Substitutions in a nanobody against a DUF370 domain-containing protein

The nanobody covered a helical surface of its target, a DUF370 domain-containing protein from a Bacillota bacterium, together with a neighbouring glycine-containing loop. All structures and binding effects described here were predicted by a model, and none was measured experimentally.

Target sequence: MFVYLGKDTVIRASSIIAIINWEAVEGSENNHLFLKKAQTKELVRDIAGGKPHSMVITPNAVYLSSVSSTTLKKRAENPHYQAWDT

Starting nanobody, numbered sequentially: QVQLVESGGGSAQPGGSLRLSCAVSGSSSIPLYMGWFRQAPGKQRELVARIRPLTNYANYADSVKGRFTISRDNGWNTVYLQSNSLKPEDSAVYYCNVIMYNSASRRKESYWGQGTQVTVSS

Predicted complex (target, then binder):
């Protein structure tokens, strides 16, 4: 079962630890520190061109996606909807 | 209290370079945005360059793309503007700006420097 994150990026739904809206990331010093540490470890994959709407945490990577956290949560619940056209 | 101190302004010849610096003090938080605006006499203040520390994304006004580069130190305490290939049209007061999240108010708050003059001879 897969979730489309945008920009040709698809991940297994079972690998998702958290989906966090970007406003919540901006408003949390703990999320700032987490993201900075992930960047230092080269775990961050920015697929939003520097303007994310969500952060998706997995064991192996932290994705910055231009797709809203609400939309990604819906995709994770209903993978049959997912469009493969960009 | 967040304070911004600009330096590096001055005079240049056309085609010359200046490096502007802005030191940010009074907060341990990483800014959400850091950047430079400028204002020439009789004009409105305009964005020159801005960087998002959380994503390292930088954007520039069209008039300075390819000539100006925004950068920062590793601790995000200082932001720089390397201004190359200067033109008389770049003459303005340059203002440093940061936007910080204030956890107590749960609001984004904007802070400005006093400005530094850049003058390019015509």

The binder's CDR2 lay against target Trp22, His32, Gln39 and the Gly50–Pro52 loop, while CDR1 and CDR3 met the target between Glu26 and Lys36. Below, substituted residues belong to the binder and their contact partners to the target. The starting nanobody was the first running best.

1. The first mutant carried phenylalanine in place of Ile30, proline of Leu54, aspartate of Tyr57 and threonine of Tyr101. Ile30 had touched Lys36; Leu54, Trp22 and His32; Tyr57, Gly50 and Lys51; and Tyr101, Gly27. The predicted loss was large, and no reliable complex emerged. Proline may have disturbed the backbone hydrogen bond from position 54 to Gln39.

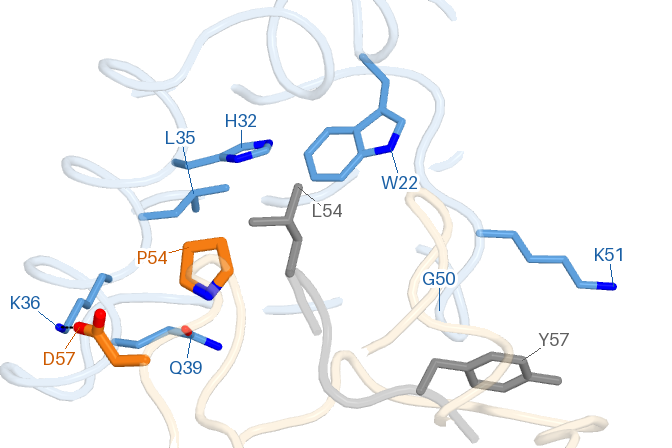
Proline at 54 and aspartate at 57 (orange, old side chains gray) with target Trp22 and Lys51 (blue). Here and below, any dashes link polar atoms that lie close in one sampled model; the description keeps to bonds found in a majority of the models.

2. Glutamates in place of Leu32, which had rested on Glu26, and Leu54 accompanied tryptophan in place of Tyr57 and valine of Tyr101. A large predicted loss followed, with the binder's placement uncertain. The new carboxylates may have repelled Glu26.

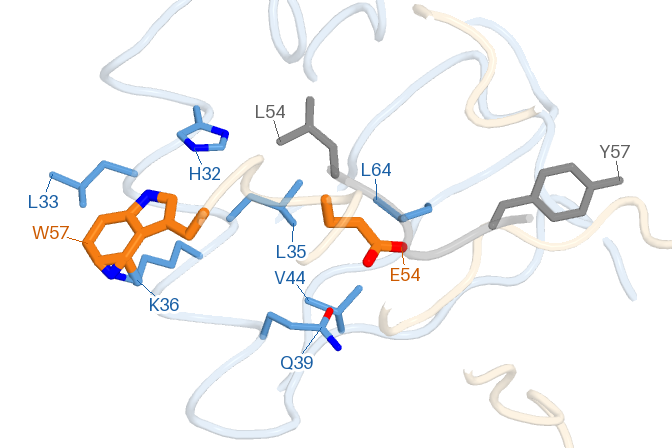
Glutamate at 54 and tryptophan at 57 with target His32 and Leu35.

3. Glycines stood in place of Ile30 and the non-contacting Asn56, and valine in place of Thr55, which had touched Trp22, Gly50 and Pro52. The result was a predicted loss without a dependable pose. Valine lacks threonine's hydroxyl, which had hydrogen-bonded to the Gly50 backbone and was perhaps needed there.

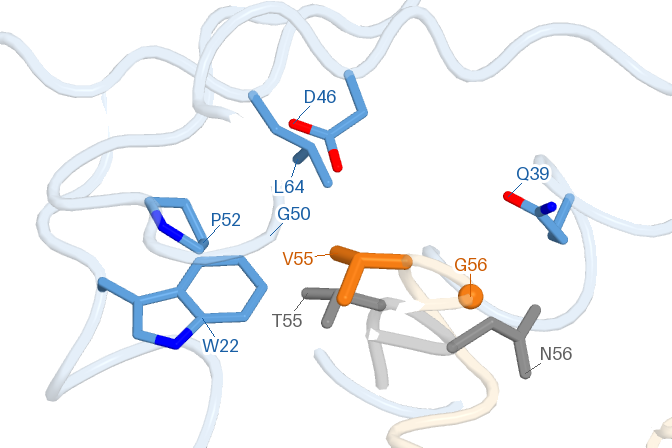
Valine at 55 and glycine at 56 with target Trp22 and Gly50.

4. Asparagine in place of Leu54 and valine of Thr55, both neighbours of Trp22, came with glutamate in place of Tyr57 and phenylalanine of Tyr101. This brought a large predicted loss and no settled complex. Exchanging polar and nonpolar character at adjacent positions plausibly suited neither.

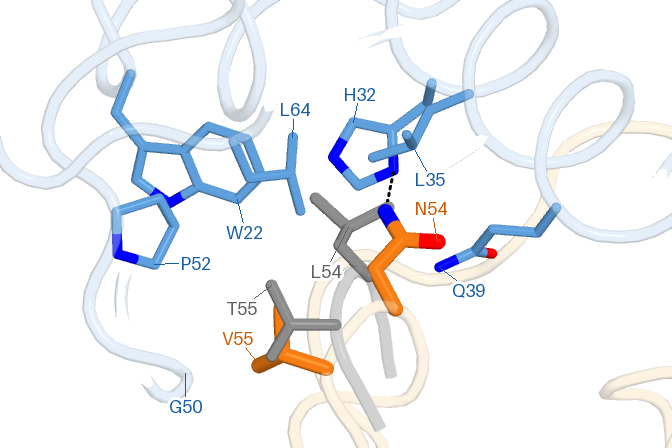
Valine at 55 and asparagine at 54 with target Trp22 and Pro52.

5. Tyrosine in place of Ile30, phenylalanine of Leu32, valine of Tyr57 and glutamine of Tyr101 changed residues touching both the helical surface and the loop. The predicted loss was large, and the pose was too uncertain to reveal a cause.

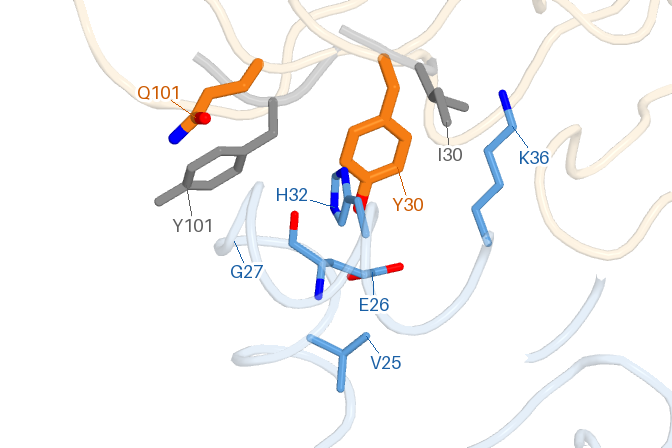
Tyrosine at 30 and glutamine at 101, overlaid on the earlier pose, with target Gly27 and Lys36.

6. Histidine in place of Arg52, which had grazed Gly50 and Lys51, joined valine in place of Leu32, isoleucine of Leu54 and glutamine of Tyr57. The mutant showed a large predicted loss and could not be placed reliably. Three changes within CDR2 may have spoiled its fit.

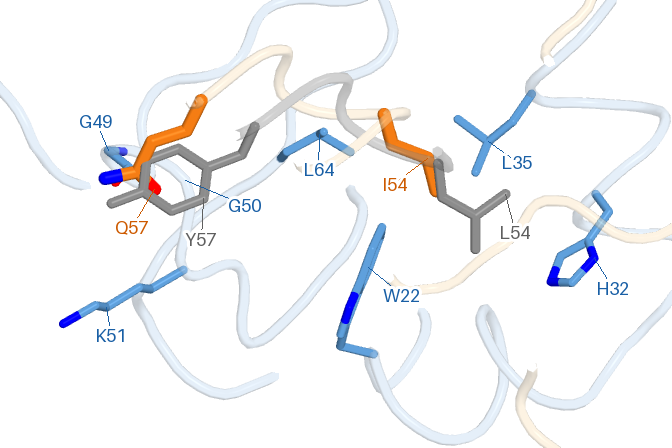
Isoleucine at 54 and glutamine at 57 with target Trp22 and Lys51.

7. Valine stood in place of Leu32, tryptophan of Tyr57 and arginine of Lys108, which had formed a salt bridge with Glu26. A predicted loss resulted. All three positions kept their partners and binder Ile30 added His32, so the contacts did not explain it.

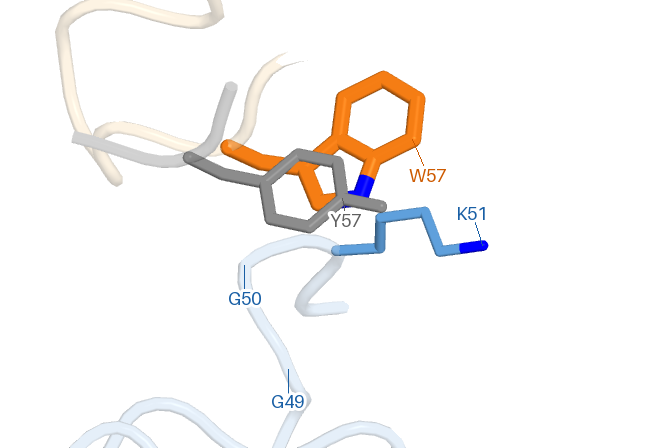
Tryptophan at 57 with target Gly50 and Lys51.

8. Leucine in place of Ile30, which had lain against Lys36, came with valine in place of Pro53 and threonine of Ser103, neither previously in steady contact. The predicted gain was large, and this mutant became the running best. Leu30 settled along Gly27, Ser28, Glu29 and His32, Thr103 brushed Gly27, and Val53 made no steady contact. Binder Leu54 added Glu26, while binder Ser29 lost a hydrogen bond to Glu29. Leucine, branching farther from the backbone than isoleucine, may have fitted this surface better, although its contribution was not isolated.

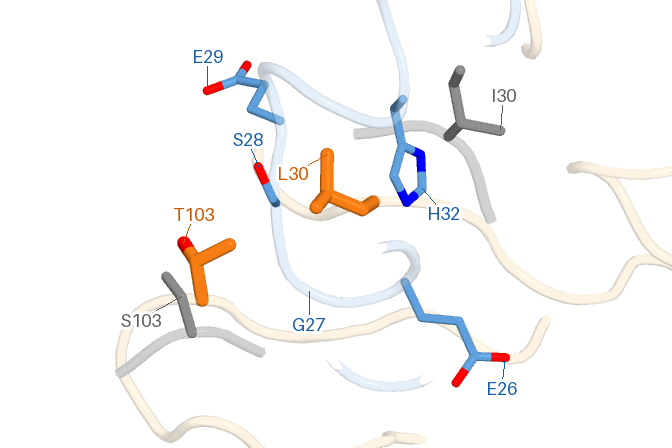
Leucine at 30 and threonine at 103 with target Gly27 and His32, the old binder overlaid on the new pose.

9. Threonine in place of Leu30, histidine of Thr55, aspartate of Asn56 and asparagine of Tyr57 altered the packing around Gly27 and Gly50. They produced a large predicted loss with no trustworthy pose, possibly because polar groups displaced useful nonpolar surface.

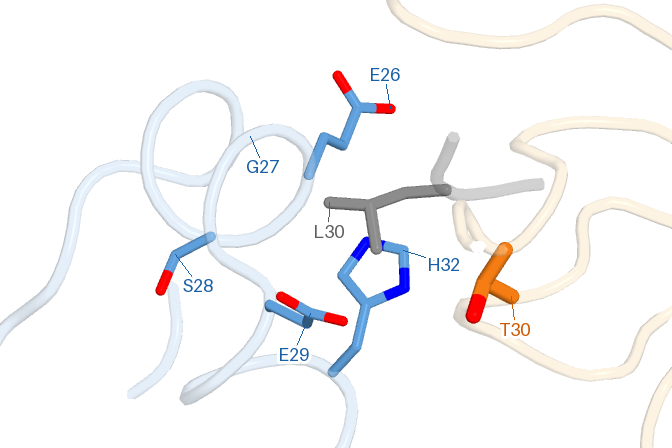
Threonine at 30, overlaid on the earlier pose, with target Gly27 and His32.

10. This mutant had phenylalanine in place of Pro31, glycine of Asn56, isoleucine of Met100 and arginine of Lys108. Pro31 had grazed His32 and Lys108 had paired with Glu26; the others lacked steady contacts. A predicted gain made it the running best. Phe31 still only grazed His32, Arg108 kept the salt bridge, and Gly56 and Ile100 remained unengaged. In the binder's framework, Arg72 now hydrogen-bonded to Gln39, the Gly75 backbone did so to Lys36, and Trp76 met Leu35. The benefit may therefore have been indirect, through loop shapes that brought the framework closer.

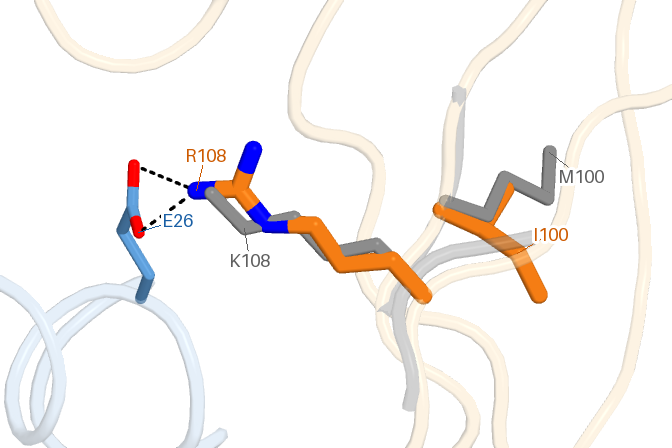
Arginine at 108 and isoleucine at 100 with target Glu26.

11. Asparagines in place of Leu54 and Arg108 accompanied leucine in place of Thr55. Leu54 had by now touched Trp22, Glu26, His32 and Leu35. A large predicted loss ensued, leaving the complex uncertain. Removing the leucine's packing, the arginine's charge and the threonine's hydroxyl together was probably costly.

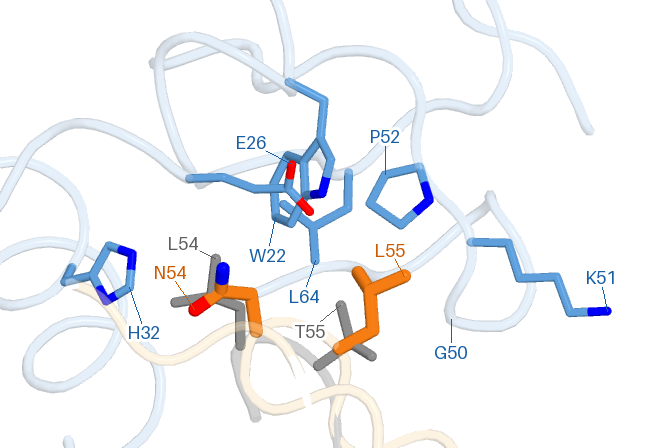
Asparagine at 54 and leucine at 55, overlaid on the earlier pose, with target Trp22 and Gly50.

12. Arginine stood in place of Leu30, alanine of Leu54 and phenylalanine of Arg52, which had leaned on Lys51. The predicted loss was large. The binder shifted: Arg30 hydrogen-bonded to His32 and the Glu26 backbone, Phe52 reached Trp22, Gly50, Pro52 and Leu64, and Ala54 merely brushed Leu35 and Gln39. Binder Thr55 traded its Gly50 hydrogen bond for one to Asp46. These contacts apparently could not replace the two leucines' packing.

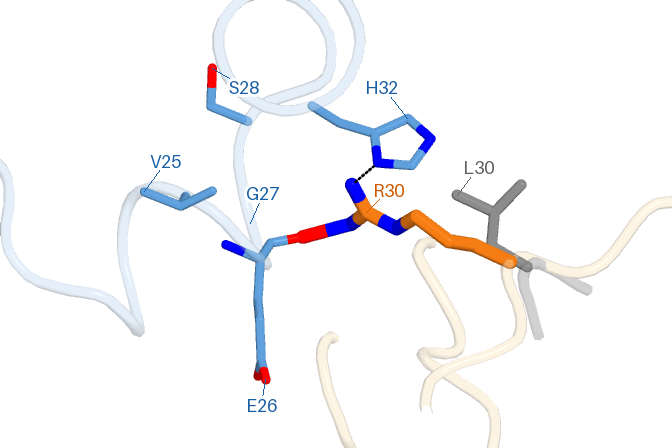
Arginine at 30 with target Glu26 and His32, the old binder overlaid on the new pose.

13. Phenylalanine in place of Arg52 and alanine of Leu54 recurred, now with phenylalanine in place of Tyr57, another partner of Lys51. Again the predicted loss was large, this time without a credible pose. Retaining binder Leu30 was not enough, perhaps because alanine left a gap beside Trp22.

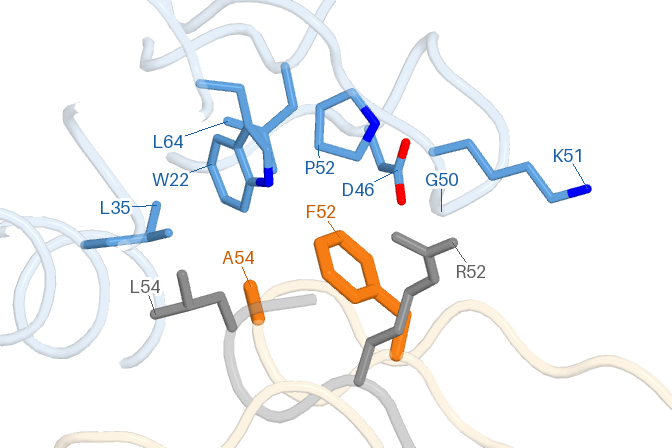
Alanine at 54 and phenylalanine at 52 with target Trp22 and Pro52.

14. Isoleucine in place of Arg52, glycine of Leu54 and valines of Thr55 and Tyr57 remodelled the face covering Trp22 and the target loop. A large predicted loss accompanied a displaced pose. Ile52 took over Trp22 and Pro52, Val55 moved to Leu35, Val57 met Asp46, and Gly54 scarcely reached Lys36. The original side chains had probably held CDR2 in register.

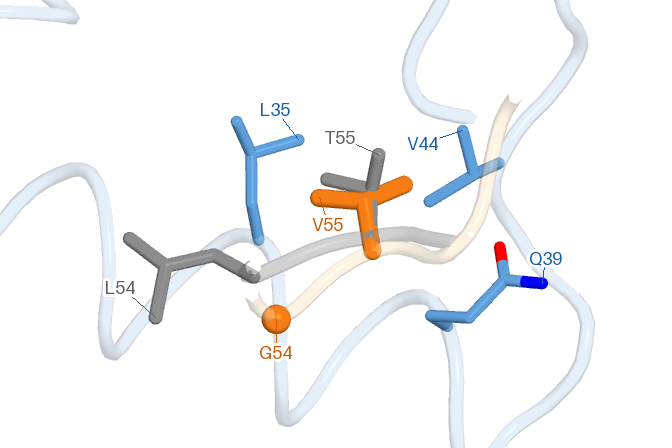
Valine at 55 and glycine at 54 with target Leu35 and Gln39, the old binder overlaid on the new pose.

15. Aspartate in place of Tyr57 came with isoleucine in place of Phe31 and lysine of Arg106, two residues with little or no contact. The outcome was a large predicted loss and an unresolved pose. Tyrosine's broad ring likely suited Gly50 and Lys51 better than a short carboxylate, despite the lysine's opposite charge.

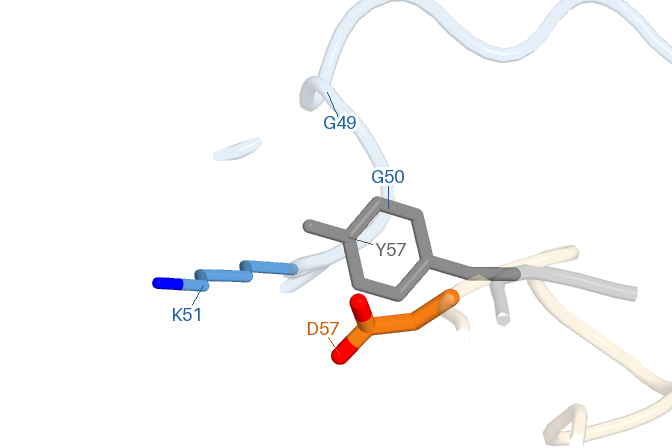
Aspartate at 57 with target Gly50 and Lys51.

16. Arginine in place of Thr55, phenylalanine of Tyr57 and leucine of Tyr101 changed partners of Gly50 and Gly27. The predicted loss was large, with no reliable placement. Arginine may have been too long for the space between Trp22 and Pro52.

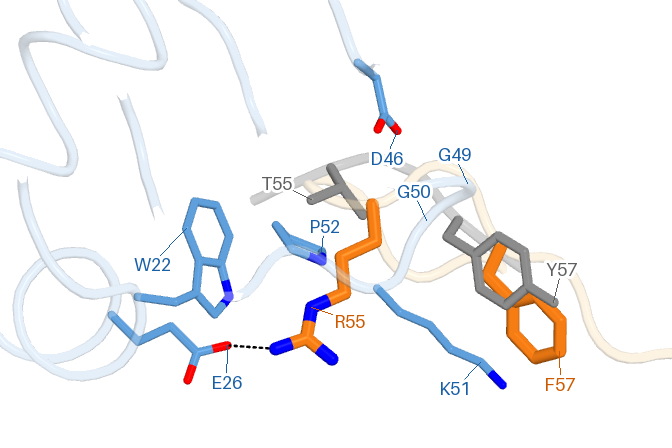
Arginine at 55 and phenylalanine at 57 with target Trp22 and Pro52.

17. Lysine in place of Leu30, asparagine of Leu32 and glutamine of Arg52 altered contacts with target Glu26–His32 and Lys51. They gave a large predicted loss. Lys30 touched only Glu29, Asn32 hydrogen-bonded to the Glu26 backbone, and Gln52 skimmed Gly50 and Pro52. Binder Thr55 released Gly50 and Tyr57 released Lys51, suggesting that new polar contacts did not offset a looser hold on the loop.

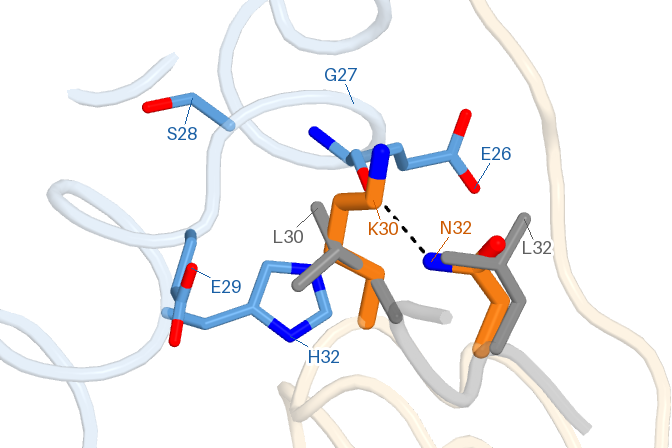
Lysine at 30 and asparagine at 32 with target Glu26 and Glu29.

18. Isoleucines stood in place of Leu54 and Thr55, both against Trp22, and histidine in place of Tyr57. A large predicted loss followed. Ile54 preserved leucine's contacts, Ile55 added Leu64 and Gln39 but lacked the Gly50 hydrogen bond, and His57 kept only Gly50. Binder Arg52 left Lys51 for Glu26 and Gly50, and the hydrogen bonds from binder Arg72 and Gly75 disappeared. Added nonpolar contact seemingly did not compensate.

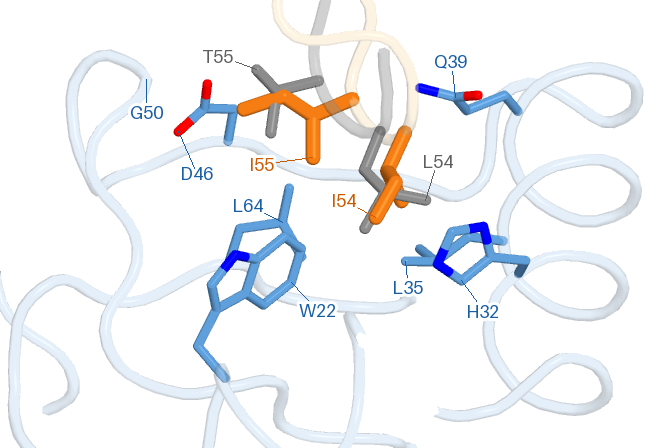
Isoleucines at 54 and 55 with target Trp22 and Leu64.

19. Isoleucine in place of Leu32, valine of Leu54, serine of Tyr57 and arginine of Tyr101 changed partners of Glu26, Trp22, Lys51 and Gly27, respectively. The predicted loss was large and the pose doubtful. The smaller CDR2 side chains may have covered too little surface.

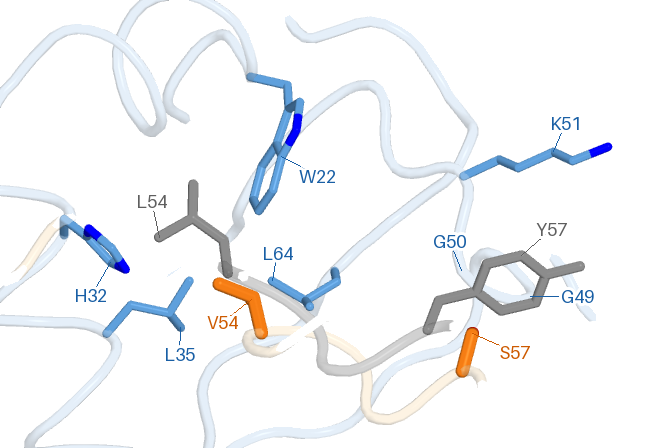
Valine at 54 and serine at 57 with target Trp22 and Lys51.

The best design overall was mutant 10, a large predicted gain over the start. It carried Leu30, Val53 and Thr103 from mutant 8, together with Phe31, Gly56, Ile100 and Arg108.

Final sequence: QVQLVESGGGSAQPGGSLRLSCAVSGSSSLFLYMGWFRQAPGKQRELVARIRVLTGYANYADSVKGRFTISRDNGWNTVYLQSNSLKPEDSAVYYCNVIIYNTASRRRESYWGQGTQVTVSS

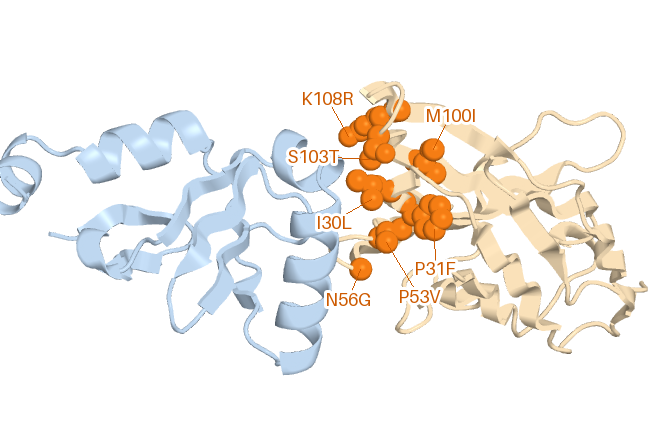
The final complex, with the target pale blue, the binder pale orange and side chains that differ from the start as orange spheres.

Because substitutions always came in groups, preferences at single positions remain inferences. The predictions favored a CDR2 with leucine at 54 against target Trp22 and His32, threonine at 55 offering a hydroxyl to the Gly50 backbone, and arginine at 52 and tyrosine at 57 against Lys51. Along the target's Glu26–His32 stretch they favored leucines at 30 and 32, tyrosine at 101 and a positive side chain at 108 for Glu26, while framework Arg72, Gly75 and Trp76 extended the interface. They disfavored combinations that shrank or reshaped Leu54, removed the Thr55 hydroxyl, replaced Tyr57 or made the contacting leucines polar, even when new hydrogen bonds appeared.